The nanobody followed here covers a stretch of strands, the neighbouring loops and part of a helix on a YcaO domain-containing protein from Nitrobacteraceae. All structures, and all verdicts on whether a mutation helps, hurts or leaves binding alone, are computed rather than measured.

Target sequence: MHRAKKNVEELEAIGLQRLRMRPGCRGVSCLTLTLDDDGEWSLVPYGLGSSDGDLIRRAALAVSHQMHDEFDLIADT

Starting nanobody: EVQLVESGGGLVQAGGSLRLSCAASGSISSIELMGWYRQAPGKQRVVVASIWLDGLTNYSNSVKGRFTISRDNAKNTVYLQMNSLKPEDTAVYYCWLPTSDPQQYWGQGTQVTVSS

Here is the predicted structure of the unmutated complex.
């Protein structure tokens, strides 16, 4: 299956938009992309602003997982 | 407005241990997440470990069971205890602090070299 190629900034923007539409996640101001040494990327929320950090972190994992079916990360640096 | 000061790097034999420290100072209203990245020569900077204000931690698969991240919230300081070091752990290690401002802060890096 062909996935659209996106850079870091694009994935962060798409992910934040999707995350903020989930229940309890409208207050999230930032996502950052992390990349590990296996080449796996994830989107990590920060600027949570609430005590529901567990909810938001779980939602971000779900958004990351869904986005792996749609997008491949490309290096643009 | 935020400064990150790393310490604790150096040269160590394989199987040895090092402890890195990173103190955050400056205009800090809230620190929700801190962590460590590393960059080996010719490779991309990659995440090693992160720790949330509430103590939740995450580790890359390559360091699980060997590295332990911790924090002292009163000092805005994060630590990385690195045990069972391997030559492939050789890299510049960077302290990392994302903020609610879209600005992320990085330390200048500390070299860790693991000889075989």
């Amino acid at each position: 299956m062909h996935r659209a190629k996106k850079n870091v900034e694009e994935l962060e923007a798409i992910g934040l938009q999707r995350l903020r539409m989930r229940p309890g996640c409208r207050g999230v101001s930032c996502l950052t992309l992390t990349l590990d040494d296996d080449g796996e990327w994830s989107l990590v929320p920060y600027g949570l602003g609430s005590s529901d950090g567990d909810l938001i972190r779980r939602a971000a994992l779900a958004v990351s997982h869904q986005m792996h079916d749609e997008f491949d990360l490309i290096a643009d640096t | 407005e935020v400064q990150l000061v790393e310490s604790g790097g150096g040269l160590v034999q394989a199987g040895g241990s090092l402890r890195l420290s990173c103190a955050a100072s400056g205009s800090i209203s809230s620190i929700e997440l801190m962590g460590w990245y590393r960059q080996a020569p010719g490779k991309q900077r990659v995440v090693v470990a992160s720790i949330w204000l509430d103590g939740l931690t995450n580790y890359s698969n390559s360091v699980k069971g060997r590295f332990t991240i911790s924090r002292d919230n009163a000092k805005n300081t994060v630590y990385l205890q690195m045990n069972s070091l391997k030559p492939e752990d050789t890299a510049v290690y960077y302290c990392w602090l994302p903020t609610s401002d879209p600005q992320q802060y990085w330390g200048q890096g500390t070299q860790v070299t693991v000889s075989s």

Residues are numbered sequentially along each chain, not by an antibody scheme. Every mutation is in the binder and is compared with the current lead, initially the starting nanobody.

## Trial 1: position 56

Does L56->F strengthen binding? L56, in CDR2, packs against the target's helix residue R57.

Yes, binding is predicted to strengthen, and this becomes the current lead. F56 still rests on R57, and an aromatic face probably suits arginine's flat, charged end better. Binder E32 and L33 also gain contact with target Y46, while E32 loses a backbone hydrogen bond to target G49.

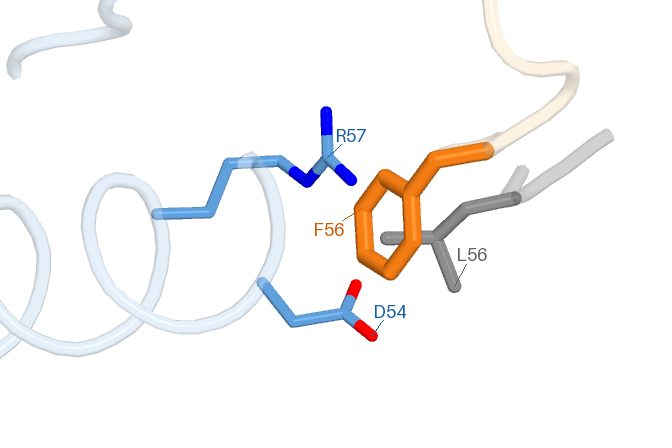
L56->F beside target D54 and R57, with the old side chain gray, the new one orange and target residues blue. Throughout, dashed lines are the polar contacts of just the one model drawn; the discussion ignores those that don't recur across predictions.

## Trial 2: position 32

What is the best estimate for E32->N? In CDR1, E32 lies against target Y46, G47 and L48, hydrogen-bonding to the backbone of the last two.

It preserves binding, by this estimate, and is not kept. The shorter, neutral N32 retains only the packing on L48, which suggests those hydrogen bonds add little overall.

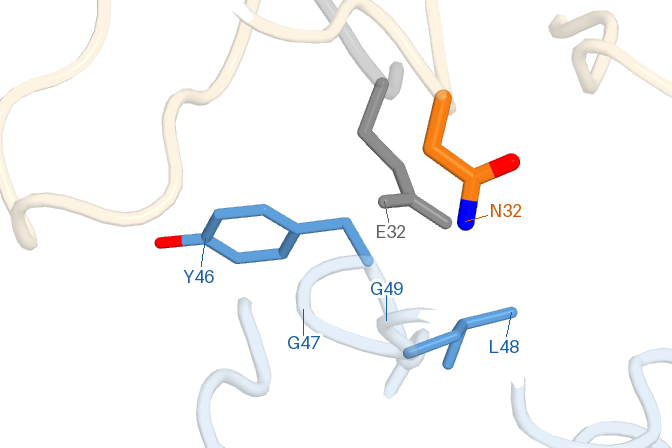
E32->N with target Y46, G47, L48 and G49.

## Trial 3: position 52

In what direction, if any, would W52->R move binding? This CDR2 tryptophan contacts target V44 and R57 and hydrogen-bonds to the backbone of P45.

Sharply downward, in the prediction. The variant cannot be placed reliably on the target, so its contacts are unknown. Losing the broad ring and bringing a positive charge near R57 could both contribute.

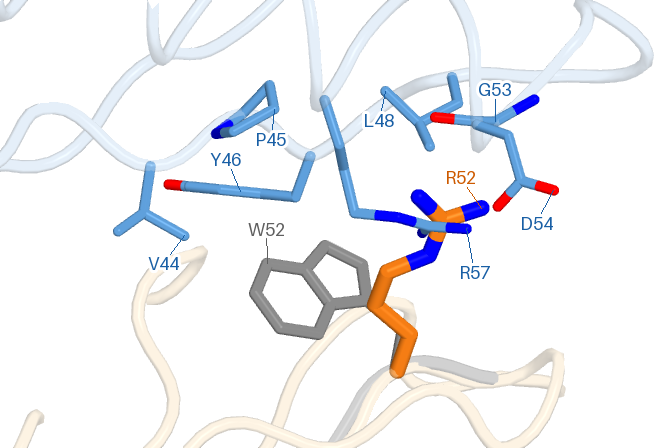
W52->R laid onto the earlier design's pose, with target V44, P45, L48 and R57.

## Trial 4: position 104

Does Q104->N improve binding? Q104, in CDR3, forms a hydrogen bond with target T32.

No, predicted binding stays about the same, and Q104 remains. Asparagine, one carbon shorter, only grazes T32, so that bond appears dispensable.

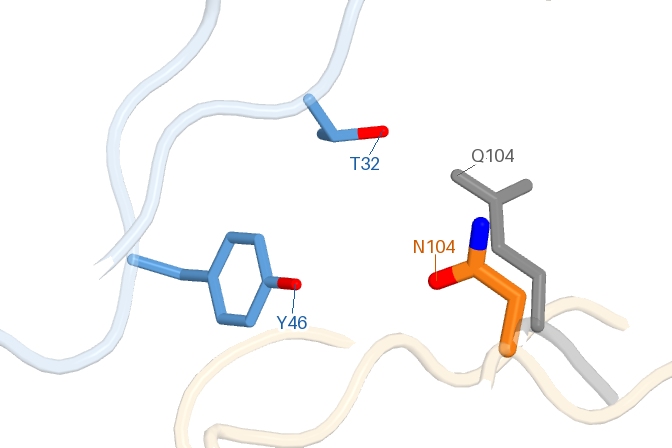
Q104->N with target T32 and Y46.

## Trial 5: position 33

Is L33->I likely to strengthen, weaken or preserve binding? L33, in CDR1, leans on target Y46.

It weakens binding, by this estimate, and is set aside. I33 only brushes target V44 and Y46, and binder E32 loses its packing on Y46. Branching closer to the backbone may leave isoleucine less able to reach the ring in this arrangement.

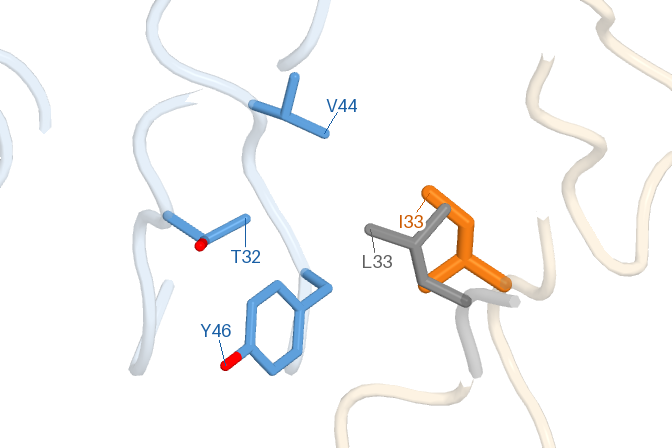
L33->I with target T32, V44 and Y46.

## Trial 6: position 54

Which way, if any, would D54->G shift binding? The binder's D54, in CDR2, forms a salt bridge with target R57.

Downward, as modelled. Glycine makes no lasting contact, and binder E32, L33 and T99 all lose interactions with target Y46. Leaving R57 without a polar partner here is a likely cost.

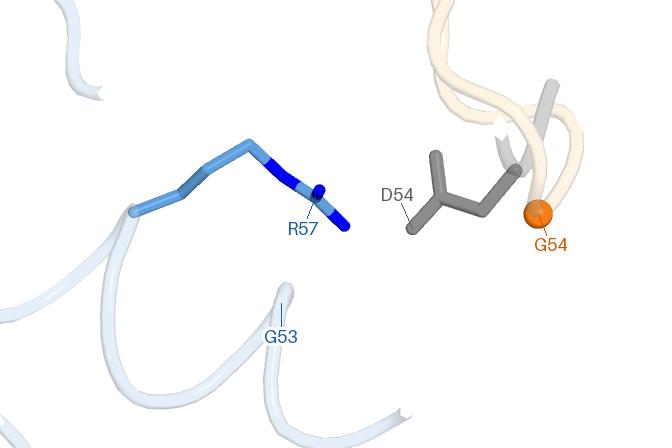
Binder D54->G with target G53 and R57.

## Trial 7: position 98

Does P98->I tighten binding? P98, in CDR3, sits against target Y46.

No, predicted binding gets much weaker. I98 still touches Y46, and binder P102 and Q104 now reach it too, but E32 and L33 lose their packing on it, and E32 also loses packing on target L48. The bulkier, branched side chain may force a poorer fit around the tyrosine.

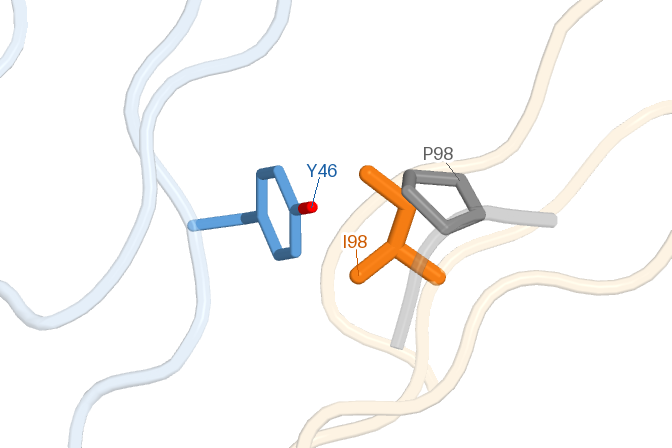
P98->I with target Y46, the old binder laid onto the new pose.

## Trial 8: position 33

What is the best estimate for L33->P? The leucine's partner is still target Y46.

It weakens binding, by this estimate. P33 keeps contact with Y46, but neighbouring binder E32 loses its packing there and its hydrogen bonds to target G47 and L48. Since trial 2 tolerates losing those bonds, proline's constraint on the shape of CDR1 may matter more.

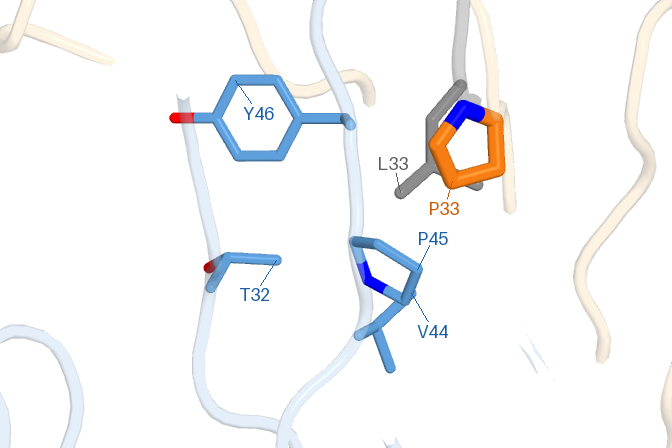
L33->P with target T32, V44, P45 and Y46.

## Trial 9: position 99

Where would T99->P take binding? This CDR3 threonine makes a backbone hydrogen bond to target Y46.

In neither direction; predicted binding stays put, and so does the current lead. P99 retains the bond, which may explain why the side chain matters little. Binder E32, Q44 and Q104 each lose a contact without evident cost.

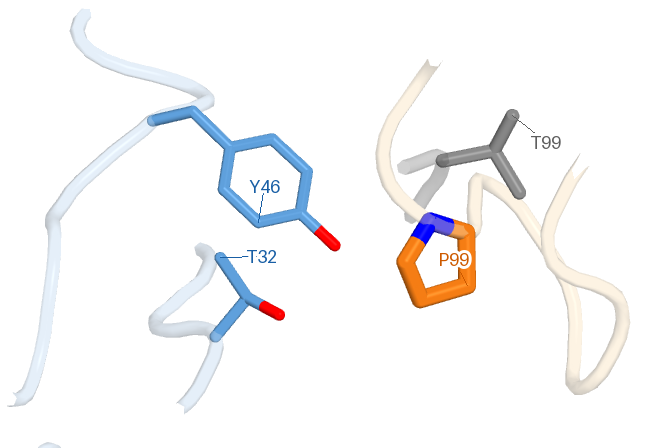
T99->P with target T32 and Y46.

## Trial 10: position 54

Does D54->L strengthen binding? The binder's aspartate is paired with target R57.

No, binding is expected to get weaker. L54 finds no stable partner, and binder L33 loses its packing on target Y46. Nonpolar bulk seems no substitute for a group that can engage arginine's charged tip.

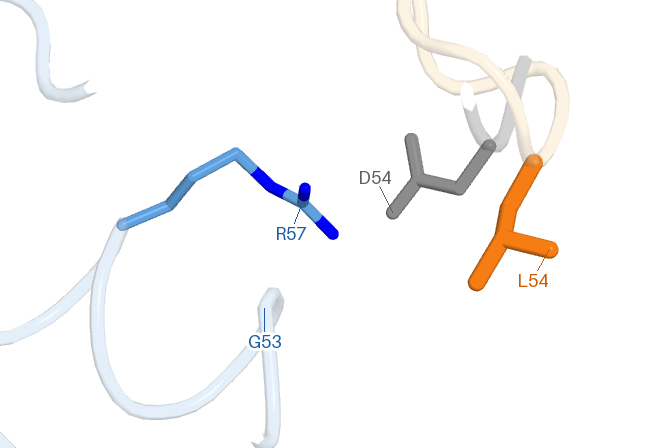
Binder D54->L with target G53 and R57.

## Trial 11: position 98

Would P98->A strengthen, weaken or preserve binding? The proline rests on target Y46.

It strengthens binding, by this estimate, and joins F56 in the current lead. A98 keeps the Y46 contact, and binder P102 settles onto target S29, C30 and Y46, while binder E32, L33 and T99 give up interactions with Y46. Isoleucine causes some similar shifts yet fares far worse, so alanine's small size probably lets CDR3 fit comfortably.

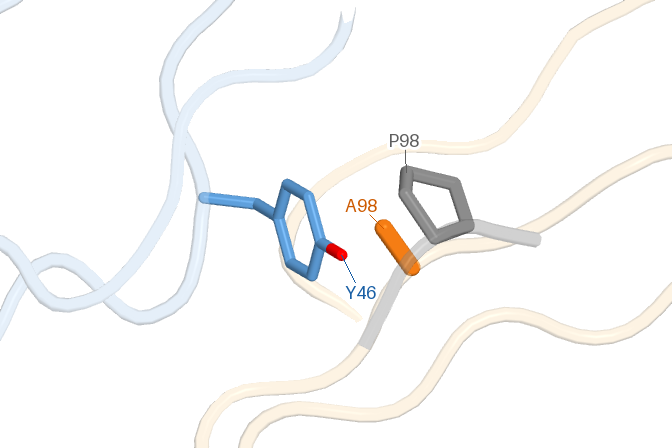
P98->A with target Y46, the old binder laid onto the new pose.

## Trial 12: position 33

In what direction, if any, would L33->I move binding with A98 present? L33 now only skims target V44.

Upward, in the prediction, and I33 is carried forward. It lightly touches target V44, P45 and Y46, while binder V47, W52 and W96 each lose a packing contact. These contacts do not explain the gain. The contrast with trial 5 suggests that the preference here depends on position 98, since leucine no longer has packing on Y46 to lose.

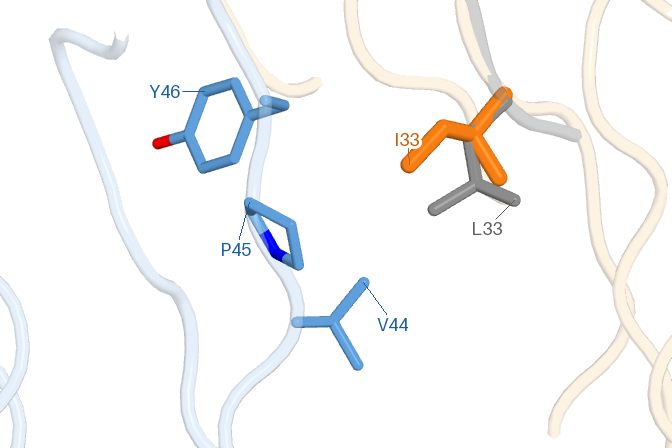
L33->I with target V44, P45 and Y46.

## Trial 13: position 100

Does S100->P improve binding? S100, in CDR3, makes only glancing contact with target G47.

No, computed binding gets much weaker. P100 grazes target S29 and G47. Farther away, binder W52 trades target P45 and L48 for V44, and binder Y37 leaves target T34. Proline may bend CDR3 in a way that unsettles the wider interface.

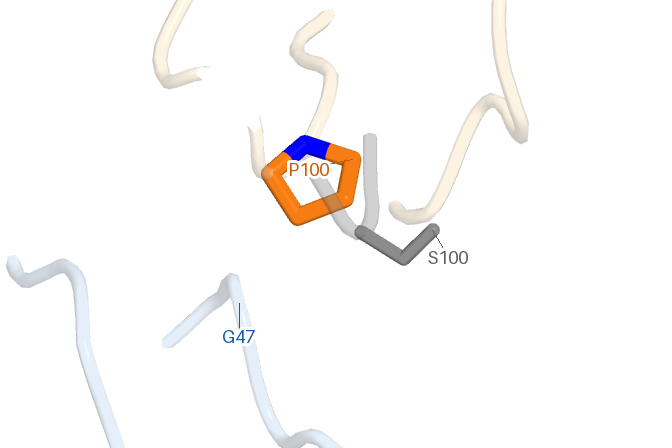
S100->P with target G47.

## Trial 14: position 32

What is the best estimate for E32->R? The glutamate packs against target G47 and L48 and hydrogen-bonds to their backbone.

It greatly weakens binding, by this estimate. R32 keeps only the L48 packing, and binder P102 gains contact with G47. Asparagine loses the same bonds harmlessly in an earlier lead, so arginine's length or positive charge is the likelier problem.

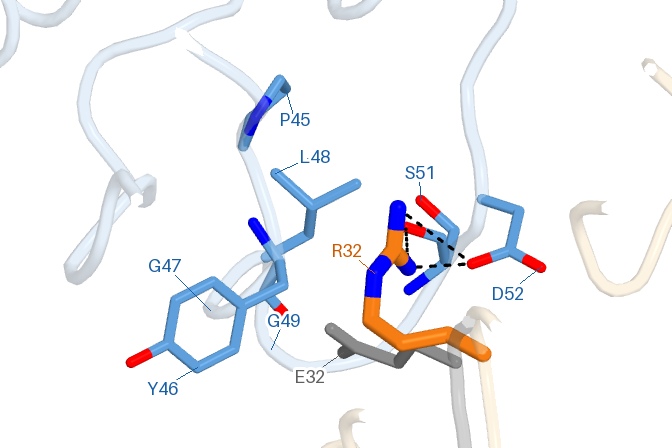
E32->R with target Y46, G47, L48 and G49.

## Trial 15: position 54

Which way, if any, would D54->Y shift binding? The binder's D54 still bridges to target R57.

Neither way; predicted binding holds level, and the aspartate stays. Y54 packs on target G53 and D54 and hydrogen-bonds to target D54 and R57. These contacts apparently compensate for the salt bridge, so a negative charge is not required.

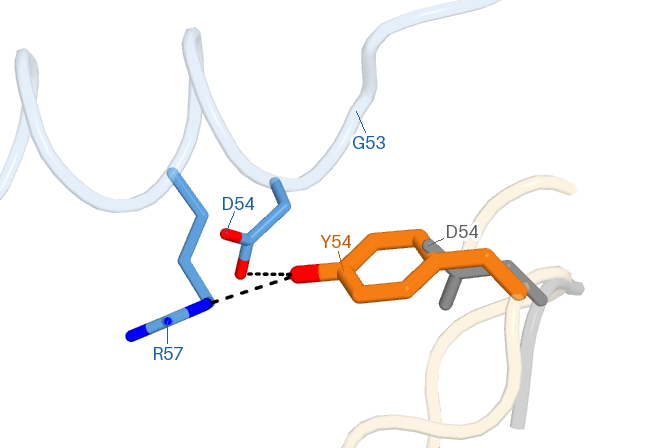
Binder D54->Y with target G53, D54 and R57.

## Trial 16: position 54

Does D54->P strengthen binding? Again the mutation replaces the binder's salt bridge partner for target R57.

No, modelled binding gets weaker. P54 has no consistent target contact, and binder Y37 and W52 lose some packing while V47 and P102 gain some. Like glycine and leucine, proline offers R57 no polar side chain, probably their shared shortcoming.

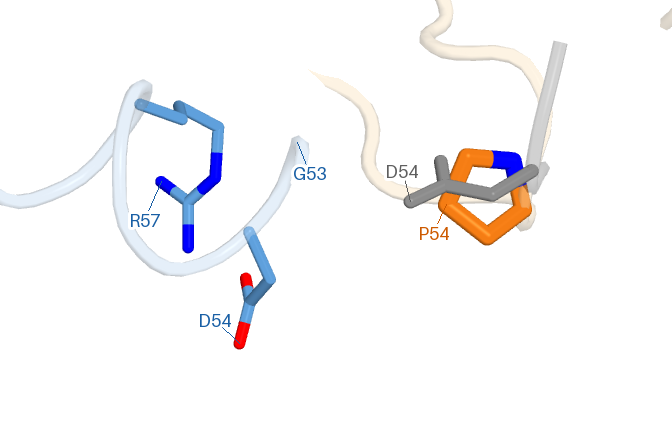
Binder D54->P with target G53, D54 and R57.

## Trial 17: position 102

Is P102->F likely to strengthen, weaken or preserve binding? P102, in CDR3, nestles against target C30 and Y46.

It greatly weakens binding, by this estimate. F102 keeps C30 but exchanges Y46 for G47, and binder Y37 leaves target T34. Contacts gained elsewhere do not compensate. Proline's compact ring may both fit beside Y46 and hold the loop in shape.

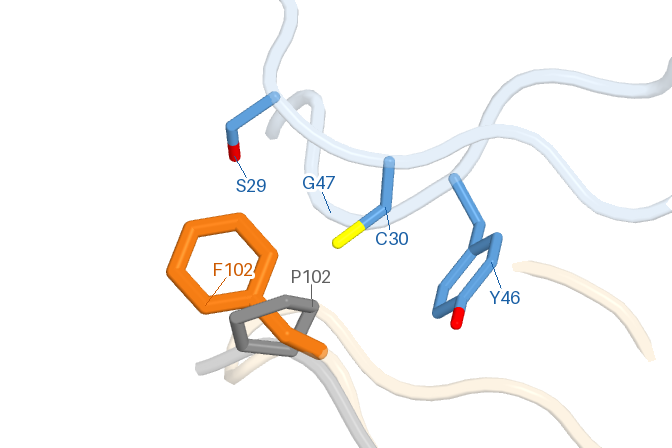
P102->F with target S29, C30, Y46 and G47.

## Trial 18: position 52

In what direction, if any, would W52->Q move binding? The tryptophan now spans target P45, L48 and R57.

Steeply downward, in the prediction. Q52 hydrogen-bonds to R57 and the P45 backbone but loses the ring's packing, and binder E32 lets go of target G47 and L48. With neutral glutamine and charged arginine both faring so poorly, the large aromatic surface is probably what counts.

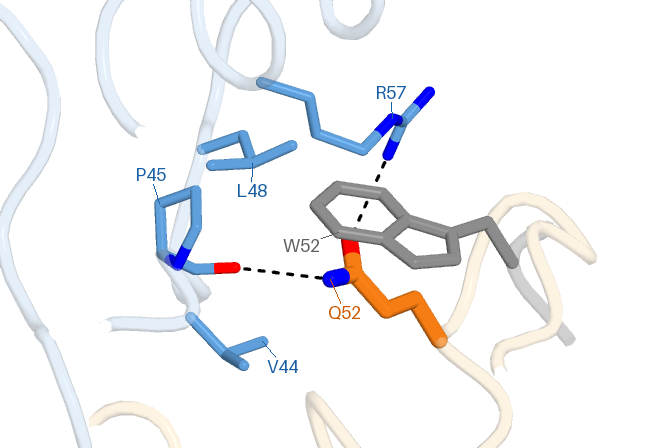
W52->Q with target V44, P45, L48 and R57.

## What the target wants

The best design overall carries L33->I/L56->F/P98->A. It is predicted to bind far better than the starting nanobody, with a confidently modelled interface.

Final sequence: EVQLVESGGGLVQAGGSLRLSCAASGSISSIEIMGWYRQAPGKQRVVVASIWLDGFTNYSNSVKGRFTISRDNAKNTVYLQMNSLKPEDTAVYYCWLATSDPQQYWGQGTQVTVSS

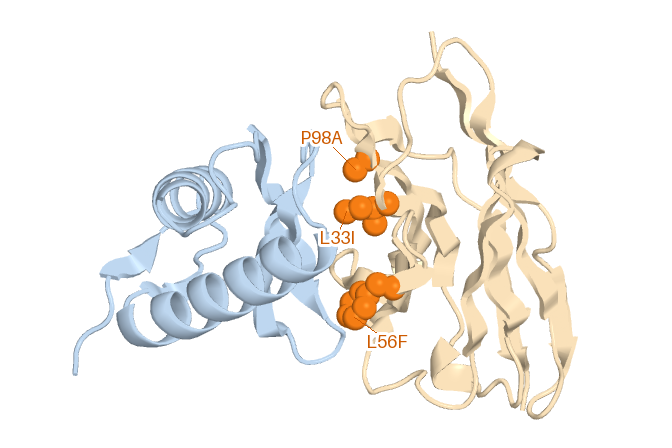
The whole final complex, with the target pale blue, the binder pale orange and side chains that differ from the start as orange spheres.

Around target R57, the predictions favor aromatic residues at binder positions 52 and 56, with W52 also covering target P45 and L48. Binder position 54 does best with a polar partner for R57, either aspartate or tyrosine.

Around target Y46, they favor a small alanine at binder 98 and a compact proline at 102. Isoleucine at 33 is favored with A98, but not with P98. Beside the target's G47 and L48, binder 32 takes glutamate or, in the earlier lead tested, asparagine.

The binder's framework also contributes: Y37, Q44, V46 and V47 lie along target T34 to D37, with a backbone hydrogen bond from V47 to target L35, while R38 and S62 engage target D37. No trial tests these positions.

The predictions argue against arginine at binder 32, arginine or glutamine at 52, glycine, leucine or proline at 54, bulky replacements at 98 or 102, and proline at 33 or 100.